What makes a minibinder better or worse against a Clostridium sigma factor

The target is a sigma-70 family RNA polymerase sigma factor from Clostridium, possibly a single domain of it.

Target sequence: MNTNDEFRRVEAMLYNYKNTLAEIKILKRDLEILENDYRGTGAISYEEKTGKTNAFSSEVENEVIKRAEKIQRLKNKIRLKEIEIENIDDAIESLLDDEQLLVKERYFNKKSNKHVANLFNVAEQTACDYKSKVINKLMPLLISNSDYIQK

Starting binder, a 90-residue minibinder: NELVEQIEQQLEENEEELEEPESEEARQEAETLELMRRYILRLIRRYREVRESGGSGEGEEEAQRLRARIRRLFFRYQEYIERLRRIESQ

Computed backbone of the complex, before any changes:
Amino acid sequence: MNTNDEFRRVEAMLYNYKNTLAEIKILKRDLEILENDYRGTGAISYEEKTGKTNAFSSEVENEVIKRAEKIQRLKNKIRLKEIEIENIDDAIESLLDDEQLLVKERYFNKKSNKHVANLFNVAEQTACDYKSKVINKLMPLLISNSDYIQK
Amino acid sequence: NELVEQIEQQLEENEEELEEPESEEARQEAETLELMRRYILRLIRRYREVRESGGSGEGEEEAQRLRARIRRLFFRYQEYIERLRRIESQ
Repeated sequence: MNTNDEFRRVEAMLYNYKNTLAEIKILKRDLEILENDYRGTGAISYEEKTGKTNAFSSEVENEVIKRAEKIQRLKNKIRLKEIEIENIDDAIESLLDDEQLLVKERYFNKKSNKHVANLFNVAEQTACDYKSKVINKLMPLLISNSDYIQK
Repeated sequence: NELVEQIEQQLEENEEELEEPESEEARQEAETLELMRRYILRLIRRYREVRESGGSGEGEEEAQRLRARIRRLFFRYQEYIERLRRIESQ
């Protein structure tokens, strides 16, 4: 991955910060529903009338395994997103106050470069250069062997 | 553990060896290095806190994740040290 790709990846992470937070909330609610449905299914699930215990038991085991795998995949997805948010929060905490404000306005609140330039009382090119310096500072914190560690 | 203590010691030694930057390019790299150093040290403190809180399954998993992240960031920190040295040797 080259430096331009890393730069754009950091920008995307920051730009999607609020969306990622919302996704975590939605996924946690989905997980809660799935876990409650599993419990309810286990309570209701089985036909006593069949008499075909081996075939019925094997089909039930397959459904339990599939549901458990879905729950685990959802838990892992939530965990990965939570780790991404924790990493962003930790990295931003290390920035100077003005740098944190820039990230919040430009990326979290999705304000224009012109808005940021007005906020800092500087020319638009100066705001653009400052933004680039901030992203460059965040790159080693947020893009640490991400291709090697992707899951 | 000993890896984390070695990393902490190396961070202190590298900071003591760094000189004031003489160019804007070197200044920017030095700022990034200081950011990385503070970040890694904060992770080390959190790692130690998690270890002191006990050995539950969740605590052990978090400690292992923190240790891995500390190791990865320290590797990147060493790369940035070498970048700064190249800039200053120009």

Every structure and every outcome described here is computed by a model; none has been measured in an experiment.

Step 1 combines Y39D, R69L and L73Q, and the running best it is compared with is the starting design itself. Tyr39, on the binder's helix 2, packs on the target's Asp90, Ala91 and Leu141. On the binder's helix 3, Arg69 hydrogen-bonds to and packs on the target's Asn87, while Leu73 packs on Leu141.

Predicted affinity is far lower, and the starting design stays the running best. The model no longer places the binder with confidence, so there are no new contacts to read. One likely factor is that Y39D swaps an aromatic ring for a negative charge near the target's own acidic Asp90, but the three mutations can't be separated.

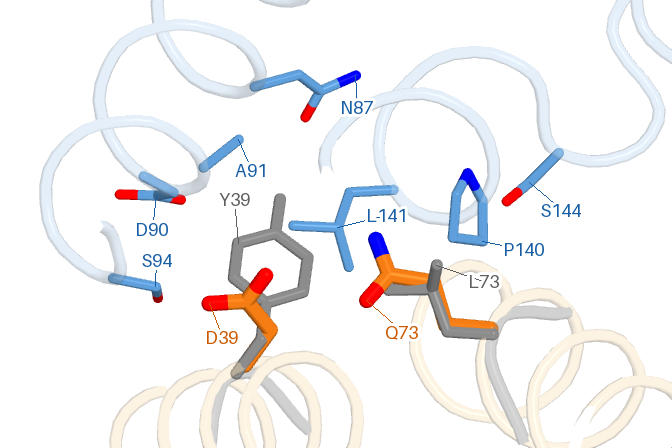
Y39D and L73Q laid onto the earlier design's pose, with the old side chains gray, the new ones orange and the target's residues, including Asp90, Ala91 and Leu141, blue. Only one of the repeated predictions is pictured each time, with dashes for its possible hydrogen bonds; the text goes by what most predictions agree on, which may be fewer bonds.

Step 2 pairs E24A with M36E, both on helix 2. Glu24 has no steady contact with the target. Met36 packs on the target's Pro140 and Leu141.

The pair is predicted to be strongly deleterious, and the running best is unchanged. Again the binding pose is lost. M36E probably hurts by putting a charge against a greasy patch, though the pair was not split to check.

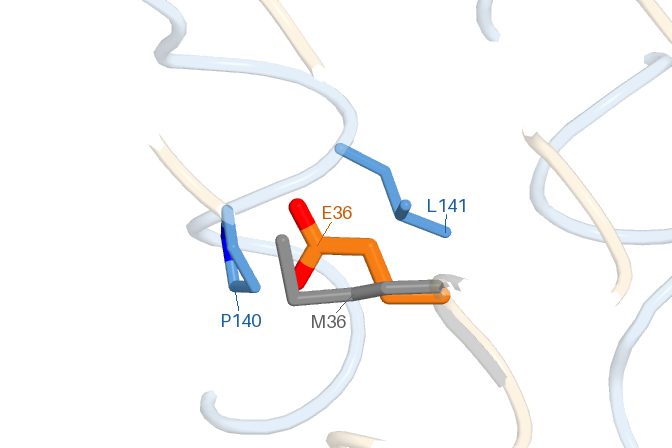
M36E laid onto the earlier design's pose, beside the target's Pro140 and Leu141.

Step 3 is a single mutation, R65V, on helix 3. Arg65 forms a salt bridge with the target's Glu86 and packs on Ile83, although it also sits near the like-charged Arg79.

Predicted binding is far weaker, so Arg65 stays. The model finds no reliable pose for the variant. Valine is uncharged and cannot pair with Glu86, which is the likeliest reason.

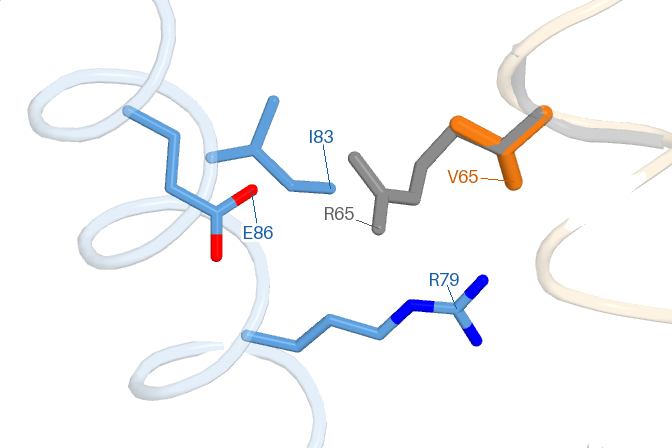
R65V laid onto the earlier design's pose, near the target's Arg79, Ile83 and Glu86.

Step 4 is R42G, on helix 2. The side chain of Arg42 hydrogen-bonds to the target's Ser94 and to the backbone of Asp90.

The mutation is predicted to be neutral, and the running best keeps its arginine. Gly42 has no steady contact with the target, so the contacts alone would have suggested a loss. They don't explain why there is none.

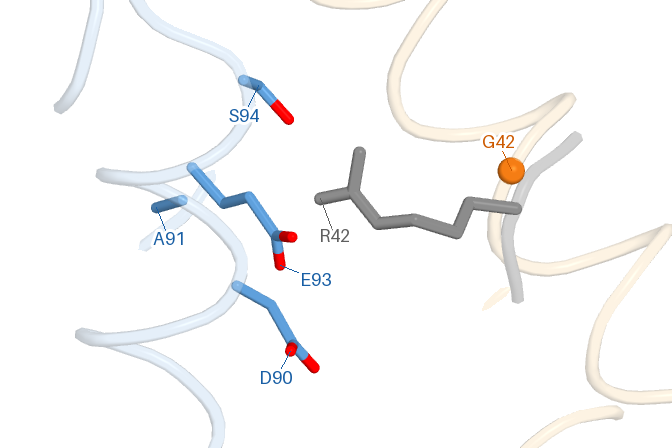
R42G, near the target's Asp90, Ala91, Glu93 and Ser94.

Step 5 brings together E31Q, M36L and L73T. Glu31, on helix 2, forms a salt bridge with the target's Lys137. Met36 packs on Pro140 and Leu141, and Leu73 packs on Leu141.

Predicted affinity is much lower, and the running best stands. The pose is no longer reliable. E31Q gives up the charge that pairs with Lys137 and L73T trims a greasy contact, so either may contribute, but the blame can't be divided.

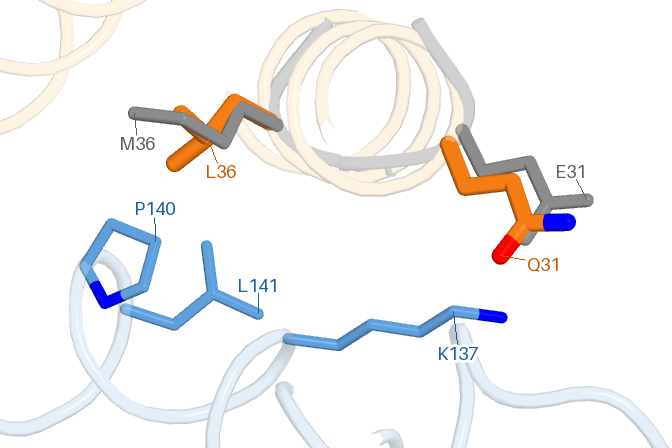
M36L and E31Q laid onto the earlier design's pose, near the target's Lys137, Pro140 and Leu141.

Step 6 joins L35M, R69Q and Y80V. Leu35, on helix 2, packs on the target's Ser94, Lys137 and Leu141. Arg69 hydrogen-bonds to and packs on Asn87, and Tyr80, on helix 3, packs on Pro140.

The set is predicted to be strongly deleterious and is not carried forward. The model loses the pose here too. Y80V removes an aromatic ring from beside a proline, a plausible cost, but nothing isolates it from the other two.

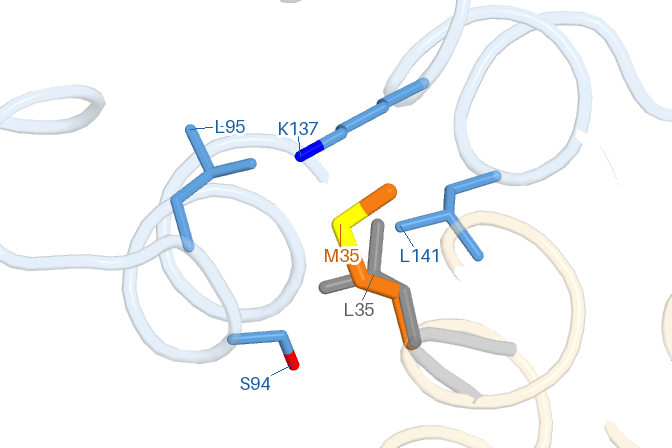
L35M laid onto the earlier design's pose, near the target's Ser94, Leu95, Lys137 and Leu141.

Step 7 is T32I, on helix 2. Thr32 makes only slight contact with the target's Lys137 and Pro140.

Predicted affinity is higher, and T32I joins the running best. Ile32 now packs on Lys137, and the binder's Arg42 gains packing on Glu93. The likely reason is size: isoleucine offers more greasy surface, which can lie against the carbon chain of a lysine.

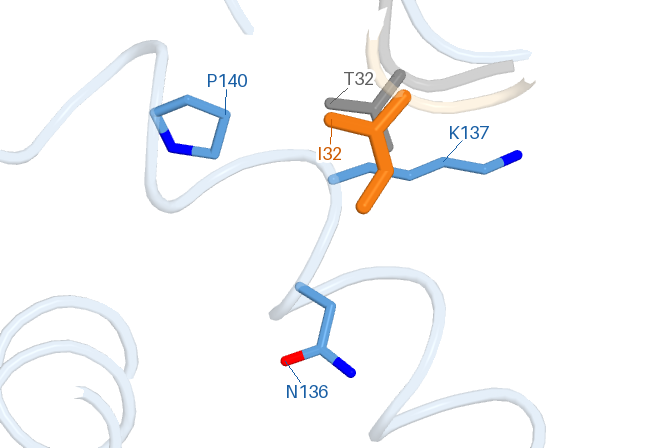
T32I, near the target's Asn136, Lys137 and Pro140.

Step 8 is L35T. In the running best, Leu35 packs on the target's Ser94, Lys137 and Leu141.

The mutation is predicted to be beneficial, and Thr35 is carried forward. It still packs on Ser94 and Lys137 but lets go of Leu141. Around it, Arg38 now hydrogen-bonds to the backbone of Ser94, the backbone of Tyr39 hydrogen-bonds to Ser94, and Arg76 reaches the backbone of Pro140. In exchange, Arg42 loses its hydrogen bond to Ser94, Leu73 its packing on Leu141, and Arg76 a salt bridge with Glu6. A smaller, more polar side chain may simply suit the neighborhood of Ser94 and Lys137 better.

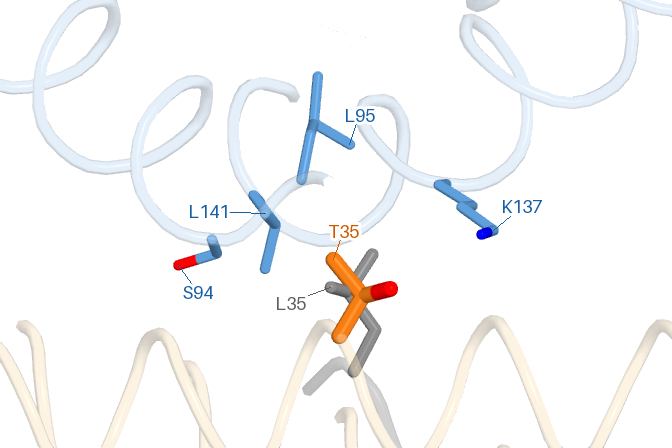
L35T, near the target's Ser94, Leu95, Lys137 and Leu141.

Step 9 pairs Y39F with L73Q. Tyr39 packs on the target's Asp90, Ala91 and Leu141, and its backbone hydrogen-bonds to Ser94. Leu73 now has only marginal contact with Pro140 and Leu141.

Predicted binding is stronger, and both mutations enter the running best. Phe39 keeps every contact Tyr39 had, so its hydroxyl was apparently not needed. Gln73 hydrogen-bonds to the backbone of Pro140, something leucine's side chain cannot do, and the binder's Glu31 gains a salt bridge with Lys133. The gain belongs to the pair, since neither mutation is tried alone.

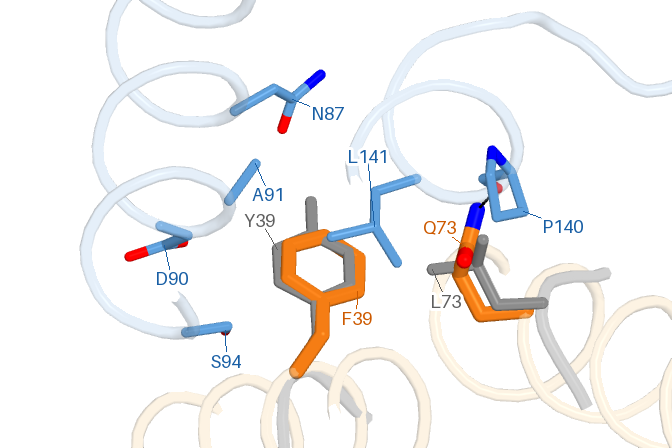
Y39F and L73Q, near the target's Asn87, Asp90, Ala91, Ser94, Pro140 and Leu141.

Step 10 combines F39I, E62D and R72K. Phe39 packs on the target's Asp90, Ala91 and Leu141. On helix 3, Glu62 forms a salt bridge with Arg79 while lying near the like-charged Glu86, and Arg72 packs on Asn145.

Predicted affinity falls a long way, and the running best is kept. No dependable pose remains. E62D and R72K preserve charge, so the lost aromatic ring at 39 is a reasonable suspect, though not a proven one.

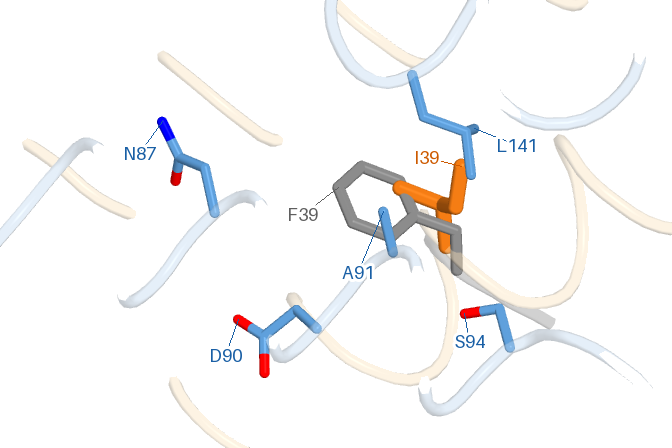
F39I laid onto the earlier design's pose, near the target's Asn87, Asp90, Ala91, Ser94 and Leu141.

Step 11 pairs T35D with R69S. Thr35 packs on the target's Ser94 and Lys137. Arg69 hydrogen-bonds to Asn87 and to the backbone of Leu141, and packs on Asn87.

The pair is predicted to be strongly deleterious, so neither is adopted. The binder settles in a different pose, where Asp35 has no steady contact and Ser69 packs on Asp90 and hydrogen-bonds to its backbone. Serine is much shorter than arginine and may not reach the old partners, but the shift can't be pinned on either mutation.

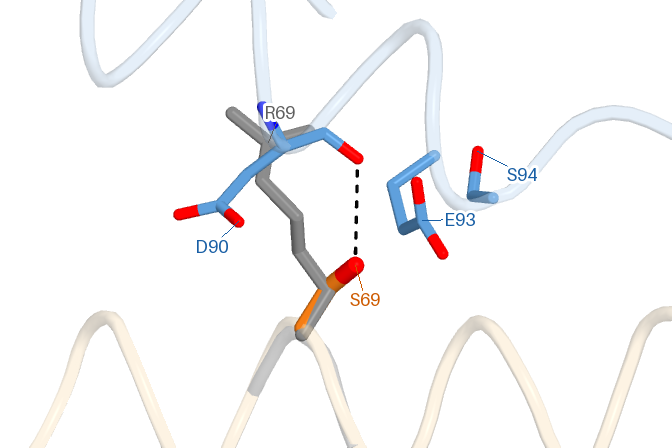
R69S, with the old binder laid onto the new pose, near the target's Asp90, Glu93 and Ser94.

Step 12 is R76K, on helix 3. Arg76 forms a salt bridge with the target's Glu6, packs on Pro140 and hydrogen-bonds to the backbone of Ile143.

The outcome is predicted to be about even, and arginine stays in the running best. Lys76 loses the salt bridge but still packs on Pro140 and hydrogen-bonds to the backbone of both Pro140 and Ile143. Keeping a long, positively charged side chain is probably what matters.

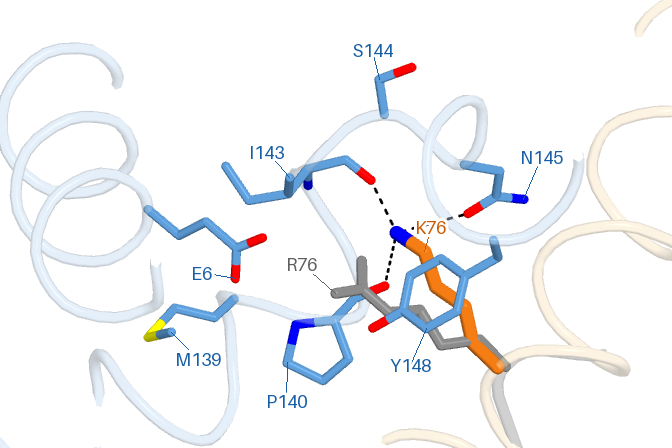
R76K, near the target's Glu6, Met139, Pro140, Ile143, Ser144, Asn145 and Tyr148.

Step 13 is E60R, on helix 3. Glu60 has no steady contact with the target.

Predicted affinity barely moves, and the running best does not change. Arg60 touches nothing steadily either, which fits the result, although the binder's Arg65 loses its packing on Ile83.

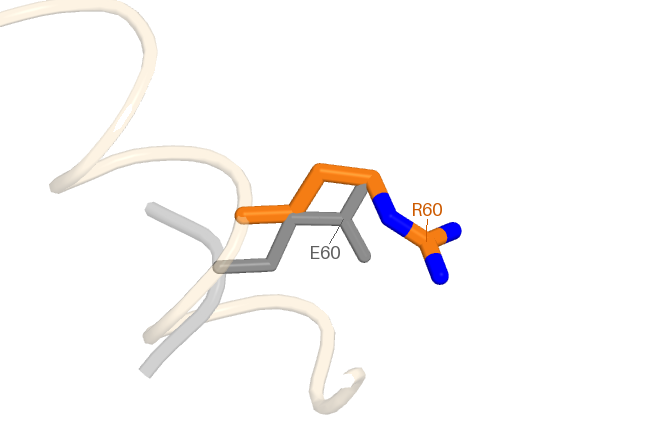
E60R, with no target residue close enough to be drawn.

Step 14 combines F39V, Q73M and R76L. Phe39 packs on the target's Asp90, Ala91 and Leu141, Gln73 hydrogen-bonds to the backbone of Pro140, and Arg76 holds Glu6, Pro140 and the backbone of Ile143.

Predicted binding is far weaker, and all three are dropped. The pose is lost. The set removes an aromatic ring, a polar group and a positive charge at once, and any of these could be responsible.

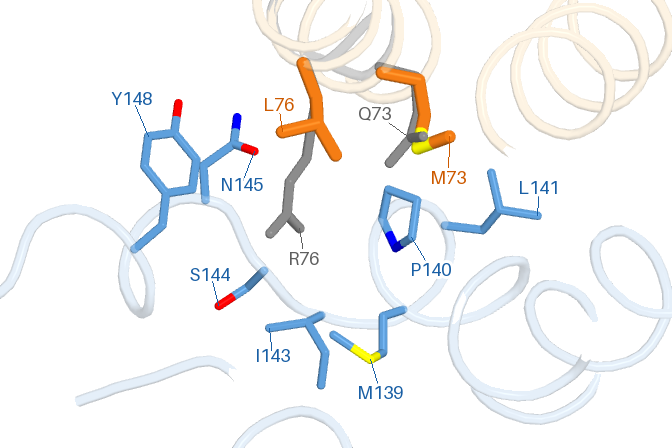
R76L and Q73M laid onto the earlier design's pose, near the target's Met139, Pro140, Leu141, Ile143, Ser144, Asn145 and Tyr148.

Step 15 is M36T. Met36 packs on the target's Pro140 and Leu141.

The mutation is predicted to be deleterious, though less drastically than those that lose the pose, and methionine is kept. Thr36 packs on Leu141 only. Ile32 picks up Pro140 and Arg42 gains a salt bridge with Glu93, but Glu62 loses its salt bridge with Arg79, and Arg65 its packing on Ile83. Threonine's smaller greasy surface is the likely shortfall.

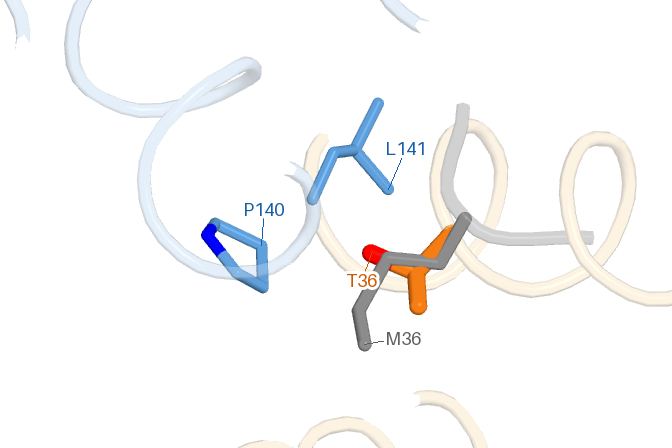
M36T, near the target's Pro140 and Leu141.

Step 16 is F39D alone. Phe39 packs on the target's Asp90, Ala91 and Leu141, with its backbone hydrogen-bonded to Ser94.

Predicted affinity is far lower, and phenylalanine stays. The model has no trustworthy pose for the variant. With nothing else changed, aspartate is enough to do this, probably because it loses the ring and adds a negative charge near Asp90.

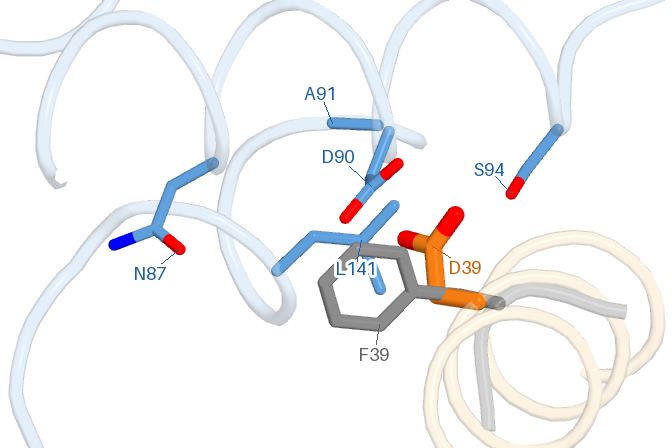
F39D laid onto the earlier design's pose, near the target's Asn87, Asp90, Ala91, Ser94 and Leu141.

Step 17 brings together R46K, R69Q and R72G. Arg46, on helix 2, forms salt bridges with the target's Glu86 and Asp90. Arg69 hydrogen-bonds to Asn87 and the backbone of Leu141, and Arg72 packs on Asn145.

The set is predicted to be beneficial, and all three mutations join the running best. Lys46 keeps its salt bridge with Asp90 but not the one with Glu86, Gln69 keeps its hydrogen bond to Asn87, and Gly72 has no steady contact. The binder's Gln73 adds a hydrogen bond to the backbone of Leu141. These changes don't clearly explain the gain, and no single mutation can claim it.

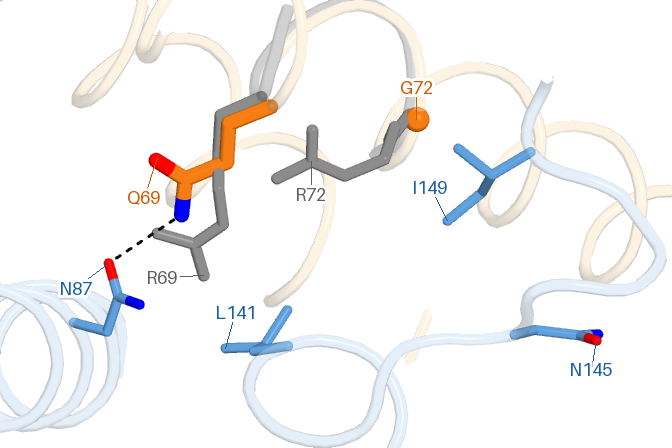
R69Q and R72G, near the target's Asn87, Leu141, Asn145 and Ile149.

Step 18 pairs F39D with E79Q. Phe39 makes the same contacts as before, and Glu79, on helix 3, packs on the target's Tyr148.

Predicted binding is much weaker, and the running best holds. The pose is lost once more. F39D had the same effect alone in step 16, so it probably suffices here, which leaves the effect of E79Q unknown.

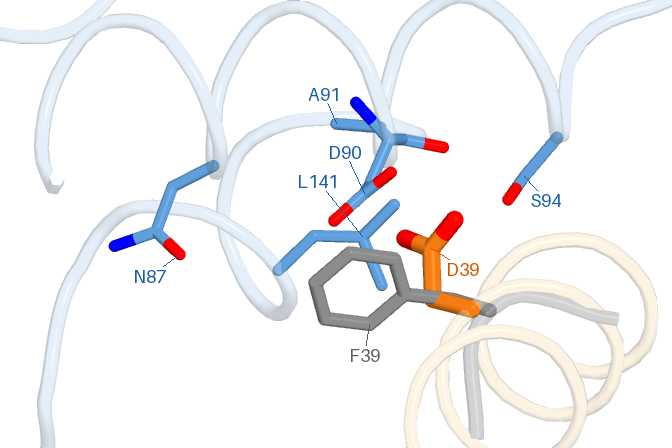
F39D laid onto the earlier design's pose, near the target's Asn87, Asp90, Ala91, Ser94 and Leu141.

The overall best is therefore the design from step 17, carrying T32I, L35T, Y39F, R46K, R69Q, R72G and L73Q. Its predicted affinity is far higher than the starting design's, and its modelled interface is confident.

Final design: NELVEQIEQQLEENEEELEEPESEEARQEAEILETMRRFILRLIRKYREVRESGGSGEGEEEAQRLRAQIRGQFFRYQEYIERLRRIESQ

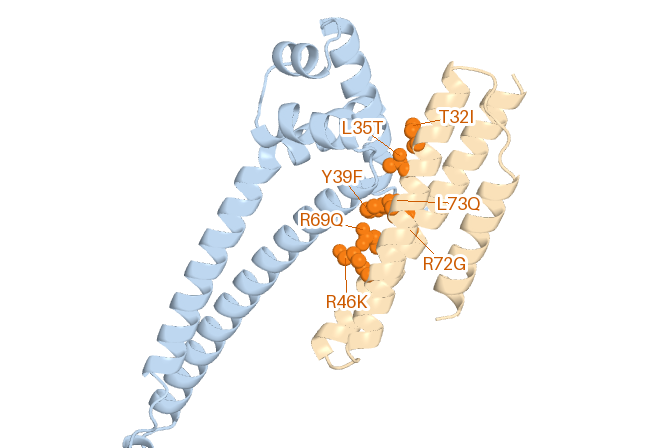
The whole final complex, with the target pale blue, the binder pale orange and the side chains that differ from the start shown as orange spheres.

What does this target want from a binder? On helix 2, the predictions favor an aromatic residue at 39, against Asp90, Ala91 and Leu141. Aspartate there fails even alone, while isoleucine and valine appear only in failed combinations. Position 36 favors methionine against Pro140 and Leu141: threonine alone is worse, and glutamate and leucine fail only in company. Isoleucine at 32 and threonine at 35 each help on their own, beside Lys137.

On helix 3, Arg65 looks essential, most likely for its charge opposite Glu86. Position 76 favors a long positive side chain, with lysine about as good as arginine. Glutamine at 73 can hydrogen-bond to the target's backbone at Pro140 and Leu141, and glutamine at 69 can hold Asn87. Both belong to the best design, but both also appear in failed sets, so their own worth is unsettled. The same caution covers Lys46 and Gly72, which are tried only alongside R69Q.

Positions 42 and 60 seem forgiving, judging by the one substitution tried at each. The clearest things to avoid are an acid at 39, the loss of the positive charge at 65, and a trimmed side chain at 36.